# Fitting an antibody to an acidic site on a Carnobacterium protein

How do you cover a hydrophobic patch when it is ringed with carboxylates? Burying valines and leucines pays, but taking water away from glutamate or aspartate costs energy. That is the problem posed by our target, a DUF2969 domain-containing protein from Carnobacterium.

Here is its sequence: MSKGNKKIQVEVKETPNNREGFVELELYVNDEKIGQLQQEEGQTVTVKTNSGTESKVRTVDEGINKLIMDYNLYQM

And here is our starting antibody Fv: VH: QVQLVQSGAEVKKPGASVKVSCKAFGYTFTSNYIHWVRQAPGQGLEWVGWISTGKGKTNYAQKFQGRVTMTRDTSISTAYMELSRLRSDDTAVYYCARSLQNLDWLDIWGQGTMVTVSS VL: DIQMTQSPSSVSASVGDRVTIACRASESVEFSLNWYQQRPGKAPQLLIYAAMLLKSGVPSRFSGSGSGTDFTLTINSLQPEDFATYYCQQYRSSPLTFGGGTKLEIK

Predicted complex (target, then binder):
């Protein structure tokens, strides 16, 4: 998932808002936050970029991959 | 430091039950699930089930349904797995592992508890 | 149940080698695949989640790729500490299932 030969360091961090039935994660690439994900149990995953772009995906994995793919496109 | 510490090894006879504990340190116990995974000697990994430590909801592999009970005590940040009607092929190391809820990324594992079932 | 098949079951390699390990699911698991390393006598450790994301602290010589049914773990420039058994695990559906393992041994 890197652009050219450049290495991308990805980290997923929990936020203090996590509780049973609610997941909130922040995604960092090279120490820069590039977005967040939220999910209420039994619901779709809301994916937000820092610019406020919002979308829905079925799973957290899909949301993470969407954020990474979007980040790679902007780096082109 | 985030870690999971399990109870000691157990030797049981066929037909008995065993209860393994898994105590959590260094994180908010009720915001994660605890999974149980076993490994028979020289074999691979087999998922037993999970418990949601906040709500106490459980999900067991069908193979263990009716023989396994998972519980937790949030006041001491401890999860339990009880397996009944033991038979020799239940001999295994039993691991607990946490995940951020239903994400199923088992990122921290206990050291394992050997359960030996023999006549 | 989704069956996970790993190949090879074992591989001998030398320090500095590049090794690939394959994992195949009996039906699509999309990106819902983890890789674990288990050193002898130790608990498994998560290396890679969501098919390709390295857990914090995992050396960059490890990489994961694939989606759907076919996945690969690659270790570039093997180090002595990399000789272990590696397991893939799907989490697309219950029950969670693991591959049979690939034992990586020193040549």
């Amino acid at each position: 998932m890197s652009k050219g030969n450049k290495k991308i360091q990805v980290e997923v961090k929990e936020t203090p808002n996590n509780r049973e039935g609610f997941v909130e994660l922040e995604l960092y690439v090279n120490d820069e936050k590039i977005g967040q994900l939220q999910q209420e149990e039994g619901q779709t995953v809301t994916v937000k970029t820092n610019s406020g772009t919002e979308s829905k995906v079925r799973t957290v994995d899909e949301g993470i991959n969407k954020l990474i793919m979007d980040y790679n496109l902007y780096q082109m | 430091q985030v870690q999971l510490v399990q109870s000691g090894a157990e030797v049981k006879k066929p037909g008995a039950s065993v209860k393994v504990s898994c105590k959590a340190f260094g994180y908010t116990f009720t915001s994660n699930y605890i999974h149980w995974v076993r490994q028979a000697p020289g074999q691979g990994l087999e998922w037993v089930g999970w418990i949601s430590t906040g709500k106490g909801k459980t999900n067991y592999a069908q193979k263990f349904q009716g023989r396994v009970t998972m519980t937790r005590d949030t006041s001491i940040s401890t999860a339990y797995m009880e397996l009944s009607r033991l038979r020799s092929d239940d001999t295994a190391v039993y691991y607990c592992a946490r995940s951020l809820q239903n994400l199923d990324w088992l990122d921290i594992w206990g050291q394992g508890t050997m359960v030996t079932v023999s006549s | 149940d989704i069956q996970m098949t790993q190949s090879p079951s074992s591989v001998s390699a030398s320090v500095g080698d590049r090794v690939t390990i394959a994992c195949r699911a009996s039906e699509s698991v999309e990106f819902s695949l983890n890789w674990y390393q288990q050193r002898p006598g130790k608990a498994p450790q998560l290396l890679i989640y969501a098919a390709m994301l390295l857990k914090s602290g995992v050396p960059s010589r490890f990489s994961g790729s694939g989606s759907g049914t076919d996945f690969t773990l690659t270790i570039n420039s093997l180090q002595p500490e990399d000789f272990a058994t590696y397991y893939c695990q799907q989490y697309r559906s219950s029950p969670l299932t693991f591959g049979g393992g690939t034992k990586l041994e020193i040549k």

Every structure is computed, and each change in binding reflects how a model rates the interface, not a measurement. Antibody residues are marked HC or LC, for heavy or light chain, and numbered sequentially along each chain; unmarked residues are the target's. Each trial modifies the best design so far, which we'll call the working design.

## Trial 1: HC K55R/Q101W

We begin with HC K55R/Q101W, and predicted binding is essentially unchanged. The arginine keeps the lysine's salt bridge to Glu41 and adds one to Glu20. The tryptophan spreads across Glu20 through Val23, Gln39 and Glu41, but sacrifices the glutamine's hydrogen bonds to the target backbone. Perhaps gains and losses cancel. We keep the starting design.

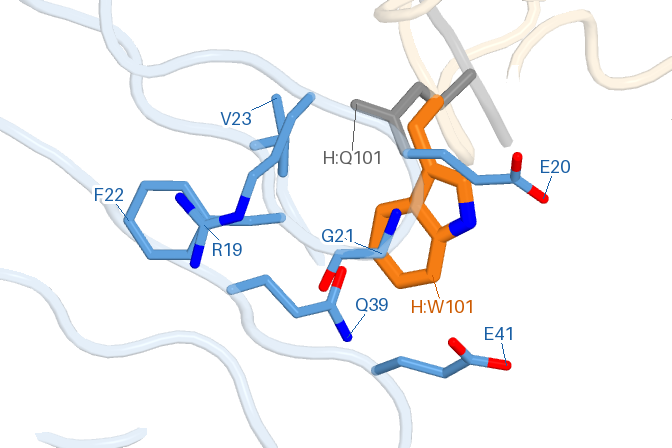
HC Q101W, old side chain gray and new orange, with target Arg19 through Val23, Gln39 and Glu41 in blue. Here and below, any dashes link polar atoms that lie close in one sampled model; the discussion ignores those that don't recur across predictions.

## Trial 2: HC L103E and LC M52N/L53W

With HC L103E and LC M52N/L53W, the modelled interface deteriorates sharply. HC Leu103 lies against Val60, LC Met52 against Met1, and LC Leu53 among Val10, Ile64 and Ile68. The variant cannot be placed reliably, so we can only infer that charge or bulk disturbs these greasy contacts.

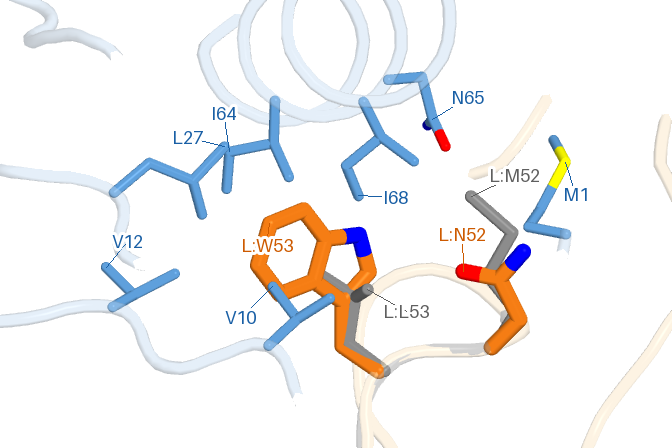
LC M52N/L53W overlaid on the working design, near target Met1, Val10, Ile64 and Ile68.

## Trial 3: HC L100T and LC F31T

HC L100T with LC F31T comes out far behind in the prediction, without a dependable binding position. The original leucine rests on Glu14 and Leu25, the phenylalanine on Asn65. Threonine may be too short to replace one or both.

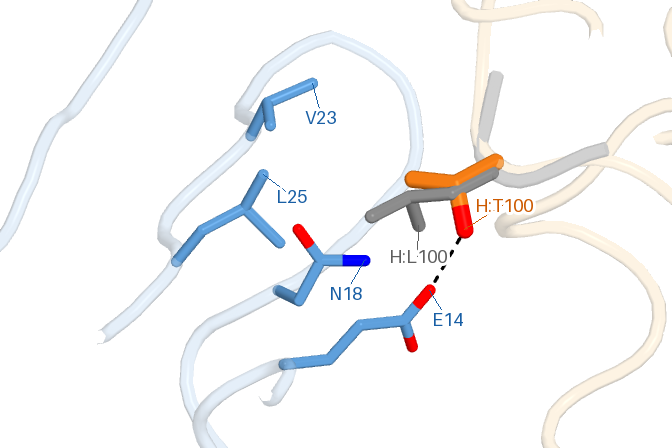
HC L100T beside target Glu14, Asn18, Val23 and Leu25.

## Trial 4: HC G54K/W105I and LC S32Y

Now take HC G54K/W105I and LC S32Y: predicted affinity decreases steeply. Beforehand, the glycine backbone hydrogen-bonds to Glu20, the serine to Asp61, and the tryptophan covers Val12, Val60 and Ile64. The new geometry is uncertain, but crowding at the small positions and lost hydrophobic cover are both plausible.

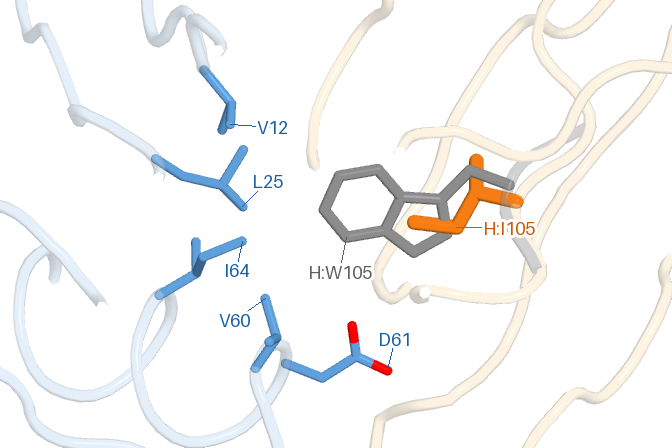
HC W105I overlaid on the working design, near target Val12, Val60 and Ile64.

## Trial 5: HC S52H/K55Y

The HC S52H/K55Y variant is much less likely to bind, by the model, which finds no convincing placement for it. Rings replace a serine that hydrogen-bonds to Glu20 and a lysine that pairs with Glu41. They may fit this acidic corner poorly.

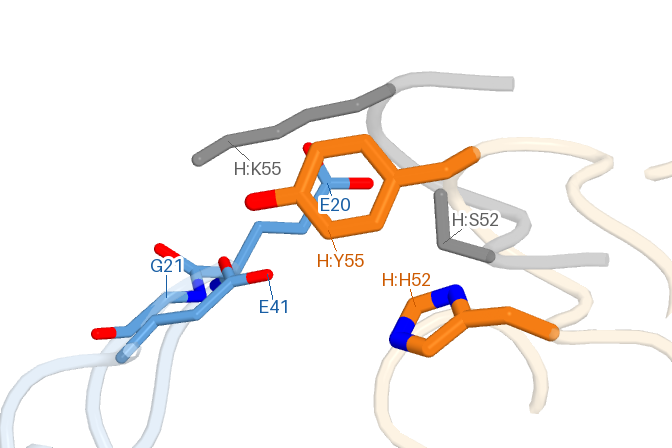
HC S52H/K55Y beside target Glu20, Gly21 and Glu41.

## Trial 6: HC T28N/K57R/D104F

With HC T28N/K57R/D104F, the modelled interface improves. Where the lysine only grazes Glu41, the arginine's broad guanidinium group bridges Glu20 and Glu41. The asparagine newly brushes Asn18, and HC position 104 has no stable partner before or after. Arginine is the tempting explanation, although removing an aspartate near an acidic target could also help. All three substitutions go forward.

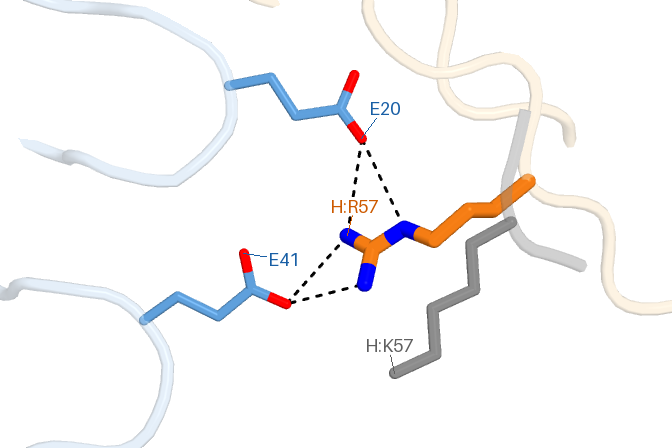
HC K57R with target Glu20 and Glu41.

## Trial 7: HC S52Y/W105Y

For HC S52Y/W105Y, predicted binding is greatly reduced, and no trustworthy complex emerges. Tyrosine may crowd Glu20, the serine's partner, or bring an unsatisfied hydroxyl into the tryptophan's hydrophobic patch. We cannot separate the two.

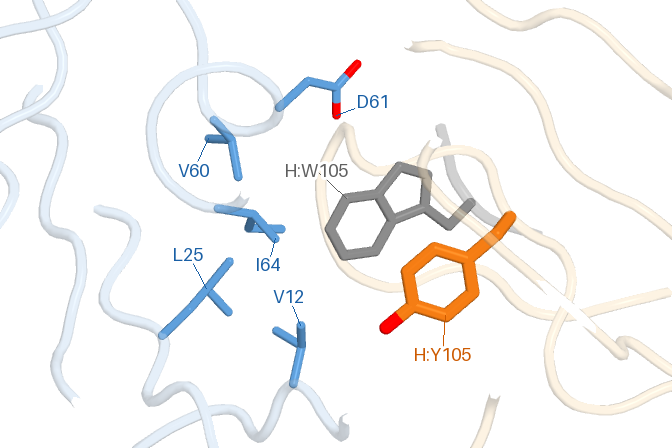
HC W105Y among target Val12, Leu25, Val60 and Ile64.

## Trial 8: HC S52T/Q101W

HC S52T/Q101W comes out ahead in the prediction. Threonine preserves the hydrogen bond to Glu20 and adds packing there. Tryptophan again trades backbone hydrogen bonds for broad contact, here with Glu20, Gly21, Phe22 and Glu41. Nearby, HC Arg98 gains a salt bridge to Glu14, while HC Lys55 loses its bridge to Glu41.

Remember that this tryptophan brings no net gain in trial 1, so the threonine or the changed surroundings may matter. Both substitutions join the working design.

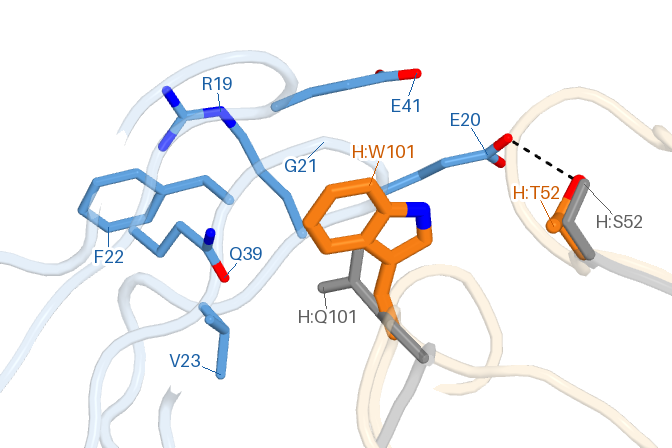
HC S52T/Q101W with target Arg19 through Val23, Gln39 and Glu41.

## Trial 9: HC T52S and LC M52D

Combine HC T52S with LC M52D, and predicted affinity decreases. The aspartate swaps methionine's glancing contact with Asn65 for a salt bridge to Lys3, while serine keeps the Glu20 hydrogen bond but loses the packing. That suggests threonine's methyl is useful, though the aspartate could carry its own cost.

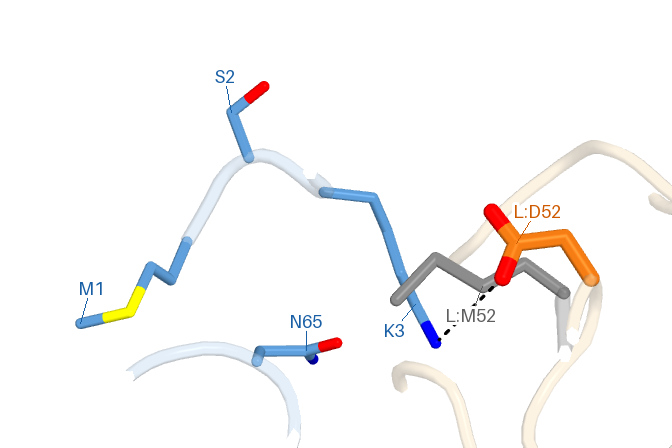
LC M52D near target Met1, Ser2, Lys3 and Asn65.

## Trial 10: HC S31A and LC F31I

After HC S31A and LC F31I, predicted binding is improved. Alanine touches Asn18 and Arg19 just as serine does. Isoleucine settles against Asp61, whereas the phenylalanine only skims Asp61 and Asn65. A closer fit to the helix may be responsible, and we keep both.

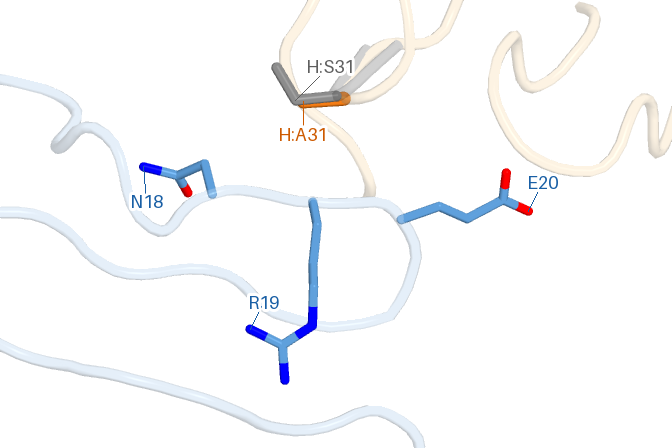
HC S31A beside target Asn18, Arg19 and Glu20.

## Trial 11: HC W101K and LC E30D

HC W101K with LC E30D is far less likely to bind, by the model, and its orientation is unresolved. Lysine offers a complementary charge but probably cannot replace the ring lying across Glu20 through Phe22. Shortening LC Glu30 could also break its salt bridge to Arg58.

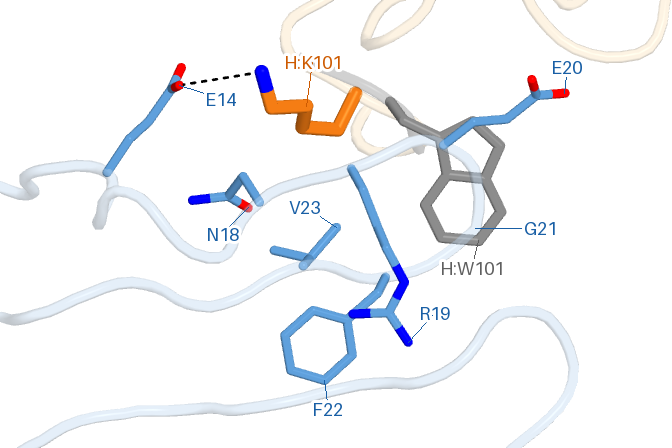
HC W101K with target Glu14 and Asn18 through Val23.

## Trial 12: LC A50N/Y91K

Under LC A50N/Y91K, the modelled interface deteriorates. Asparagine turns alanine's faint contact with Asp61 into a hydrogen bond, and lysine replaces tyrosine's hydrogen bond and packing there with a salt bridge. Meanwhile, HC Trp101 loses Phe22 and HC Trp105 loses Leu25. The new polar contacts apparently fail to repay the lost packing.

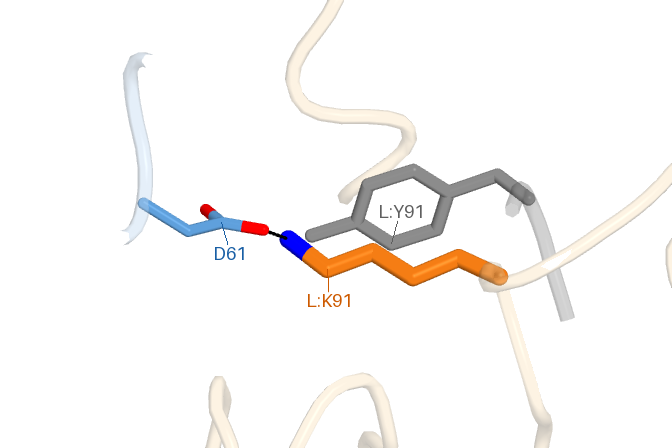
LC Y91K with target Asp61.

## Trial 13: HC N102P and LC L53I

Next come HC N102P and LC L53I, and predicted affinity increases. Proline gives up asparagine's hydrogen bond to Gln39, but HC Trp101 takes over that partner. HC Phe104 now reaches Leu25, as HC Leu103 withdraws from Leu25 and Val60. Isoleucine, like leucine, contacts Val10. Proline may act by reshaping the loop, though this trial doesn't isolate it. Both are carried forward.

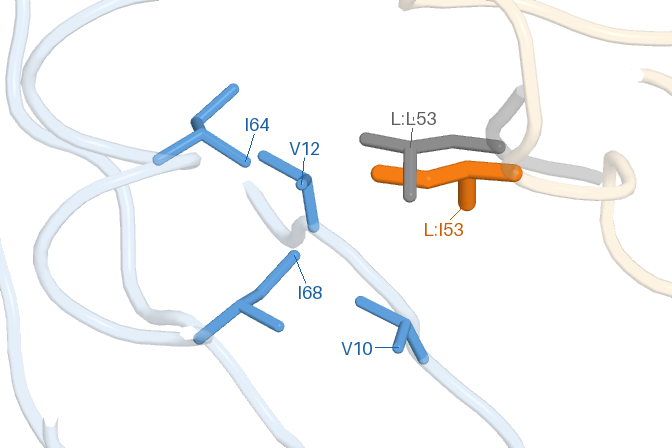
LC L53I among target Val10, Val12, Ile64 and Ile68.

## Trial 14: HC K55R and LC M52S/S94D

HC K55R with LC M52S/S94D comes out about level in the prediction. Arginine adds salt bridges to Glu20 and Glu41, perhaps redundantly, since HC Arg57 already serves both. Serine loses methionine's marginal touch on Ile68, and LC position 94 still has no lasting contact. The working design stands.

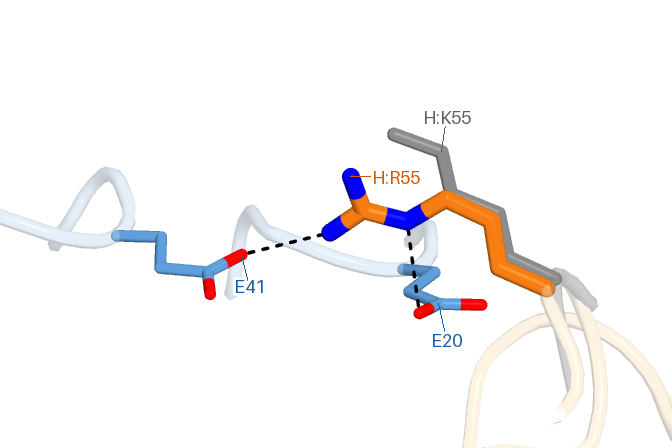
HC K55R with target Glu20 and Glu41.

## Trial 15: HC K55R/D107K and LC R92Y

HC K55R/D107K with LC R92Y leaves predicted binding about the same. This time the arginine forms no salt bridge. The new lysine grazes Val12, and tyrosine removes a positive charge near Arg58. Packing grows elsewhere, but HC Thr52 and HC Gly54 lose their hydrogen bonds to Glu20, possibly offsetting it. We adopt none of these.

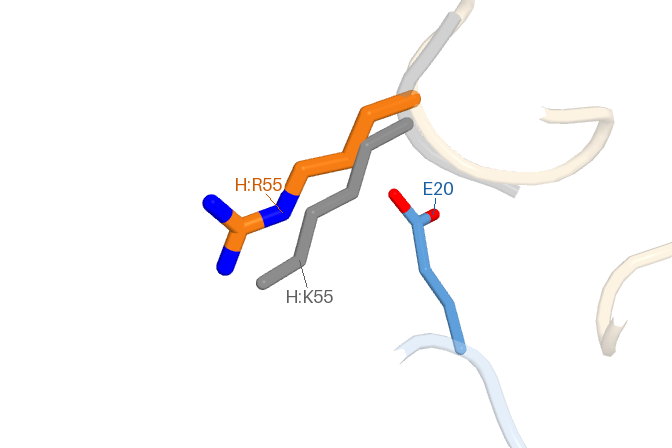
HC K55R beside target Glu20.

## Trial 16: HC A31S/R98K and LC Y91L

With HC A31S/R98K and LC Y91L, predicted affinity decreases markedly, and the model cannot settle on an arrangement. Serine returns to a position facing Arg19 that tolerates it earlier. The likelier culprits are lysine, which may miss arginine's bridge to Glu14, and leucine, which cannot make tyrosine's hydrogen bond to Asp61.

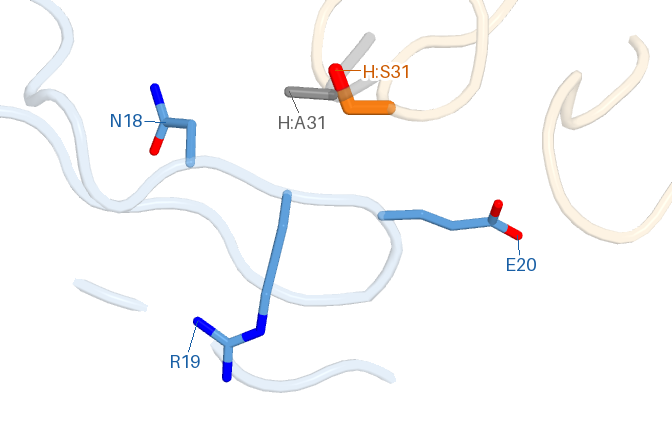
HC A31S near target Asn18, Arg19 and Glu20.

## HC T28N/S31A/S52T/K57R/Q101W/N102P/D104F and LC F31I/L53I

The best design is therefore that of trial 13, which includes the substitutions from trials 6, 8 and 10. It comes out far ahead of the start in the prediction, with a confidently modelled interface.

Here is its sequence: VH: QVQLVQSGAEVKKPGASVKVSCKAFGYNFTANYIHWVRQAPGQGLEWVGWITTGKGRTNYAQKFQGRVTMTRDTSISTAYMELSRLRSDDTAVYYCARSLWPLFWLDIWGQGTMVTVSS VL: DIQMTQSPSSVSASVGDRVTIACRASESVEISLNWYQQRPGKAPQLLIYAAMILKSGVPSRFSGSGSGTDFTLTINSLQPEDFATYYCQQYRSSPLTFGGGTKLEIK

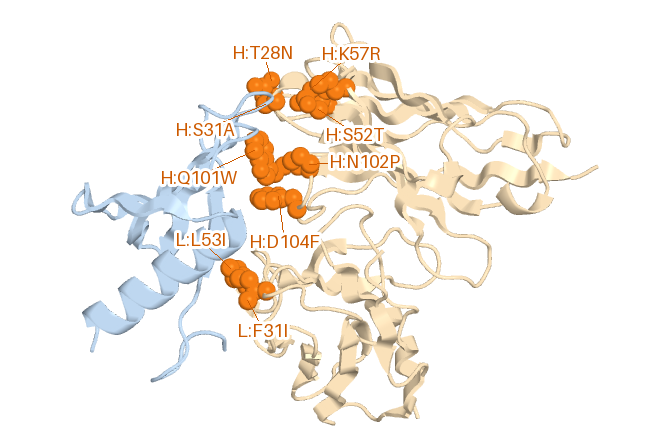
The final complex, target pale blue and antibody pale orange, with substituted side chains as orange spheres.

So what does this target want? Because substitutions arrive in groups, our answers are inferences. Around Glu20 and Glu41, the predictions favor small hydrogen-bonding residues, HC Thr52 and HC Gly54, supported by HC Arg57, while HC Arg98 pairs with Glu14. They favor a broad ring, HC Trp101, over Gly21 through Val23, with HC Leu100 alongside. The nonpolar surface of the strands and helix takes hydrophobic cover from HC Phe104, HC Trp105 and LC Ile53. Asp61 takes neutral hydroxyls from LC Ser32 and LC Tyr91, with LC Ile31 close against it.

The predictions argue against rings at HC position 52, shrinking the large hydrophobic side chains, and trading aromatic packing for charge. Even on this acidic surface, another salt bridge does not reliably raise predicted affinity.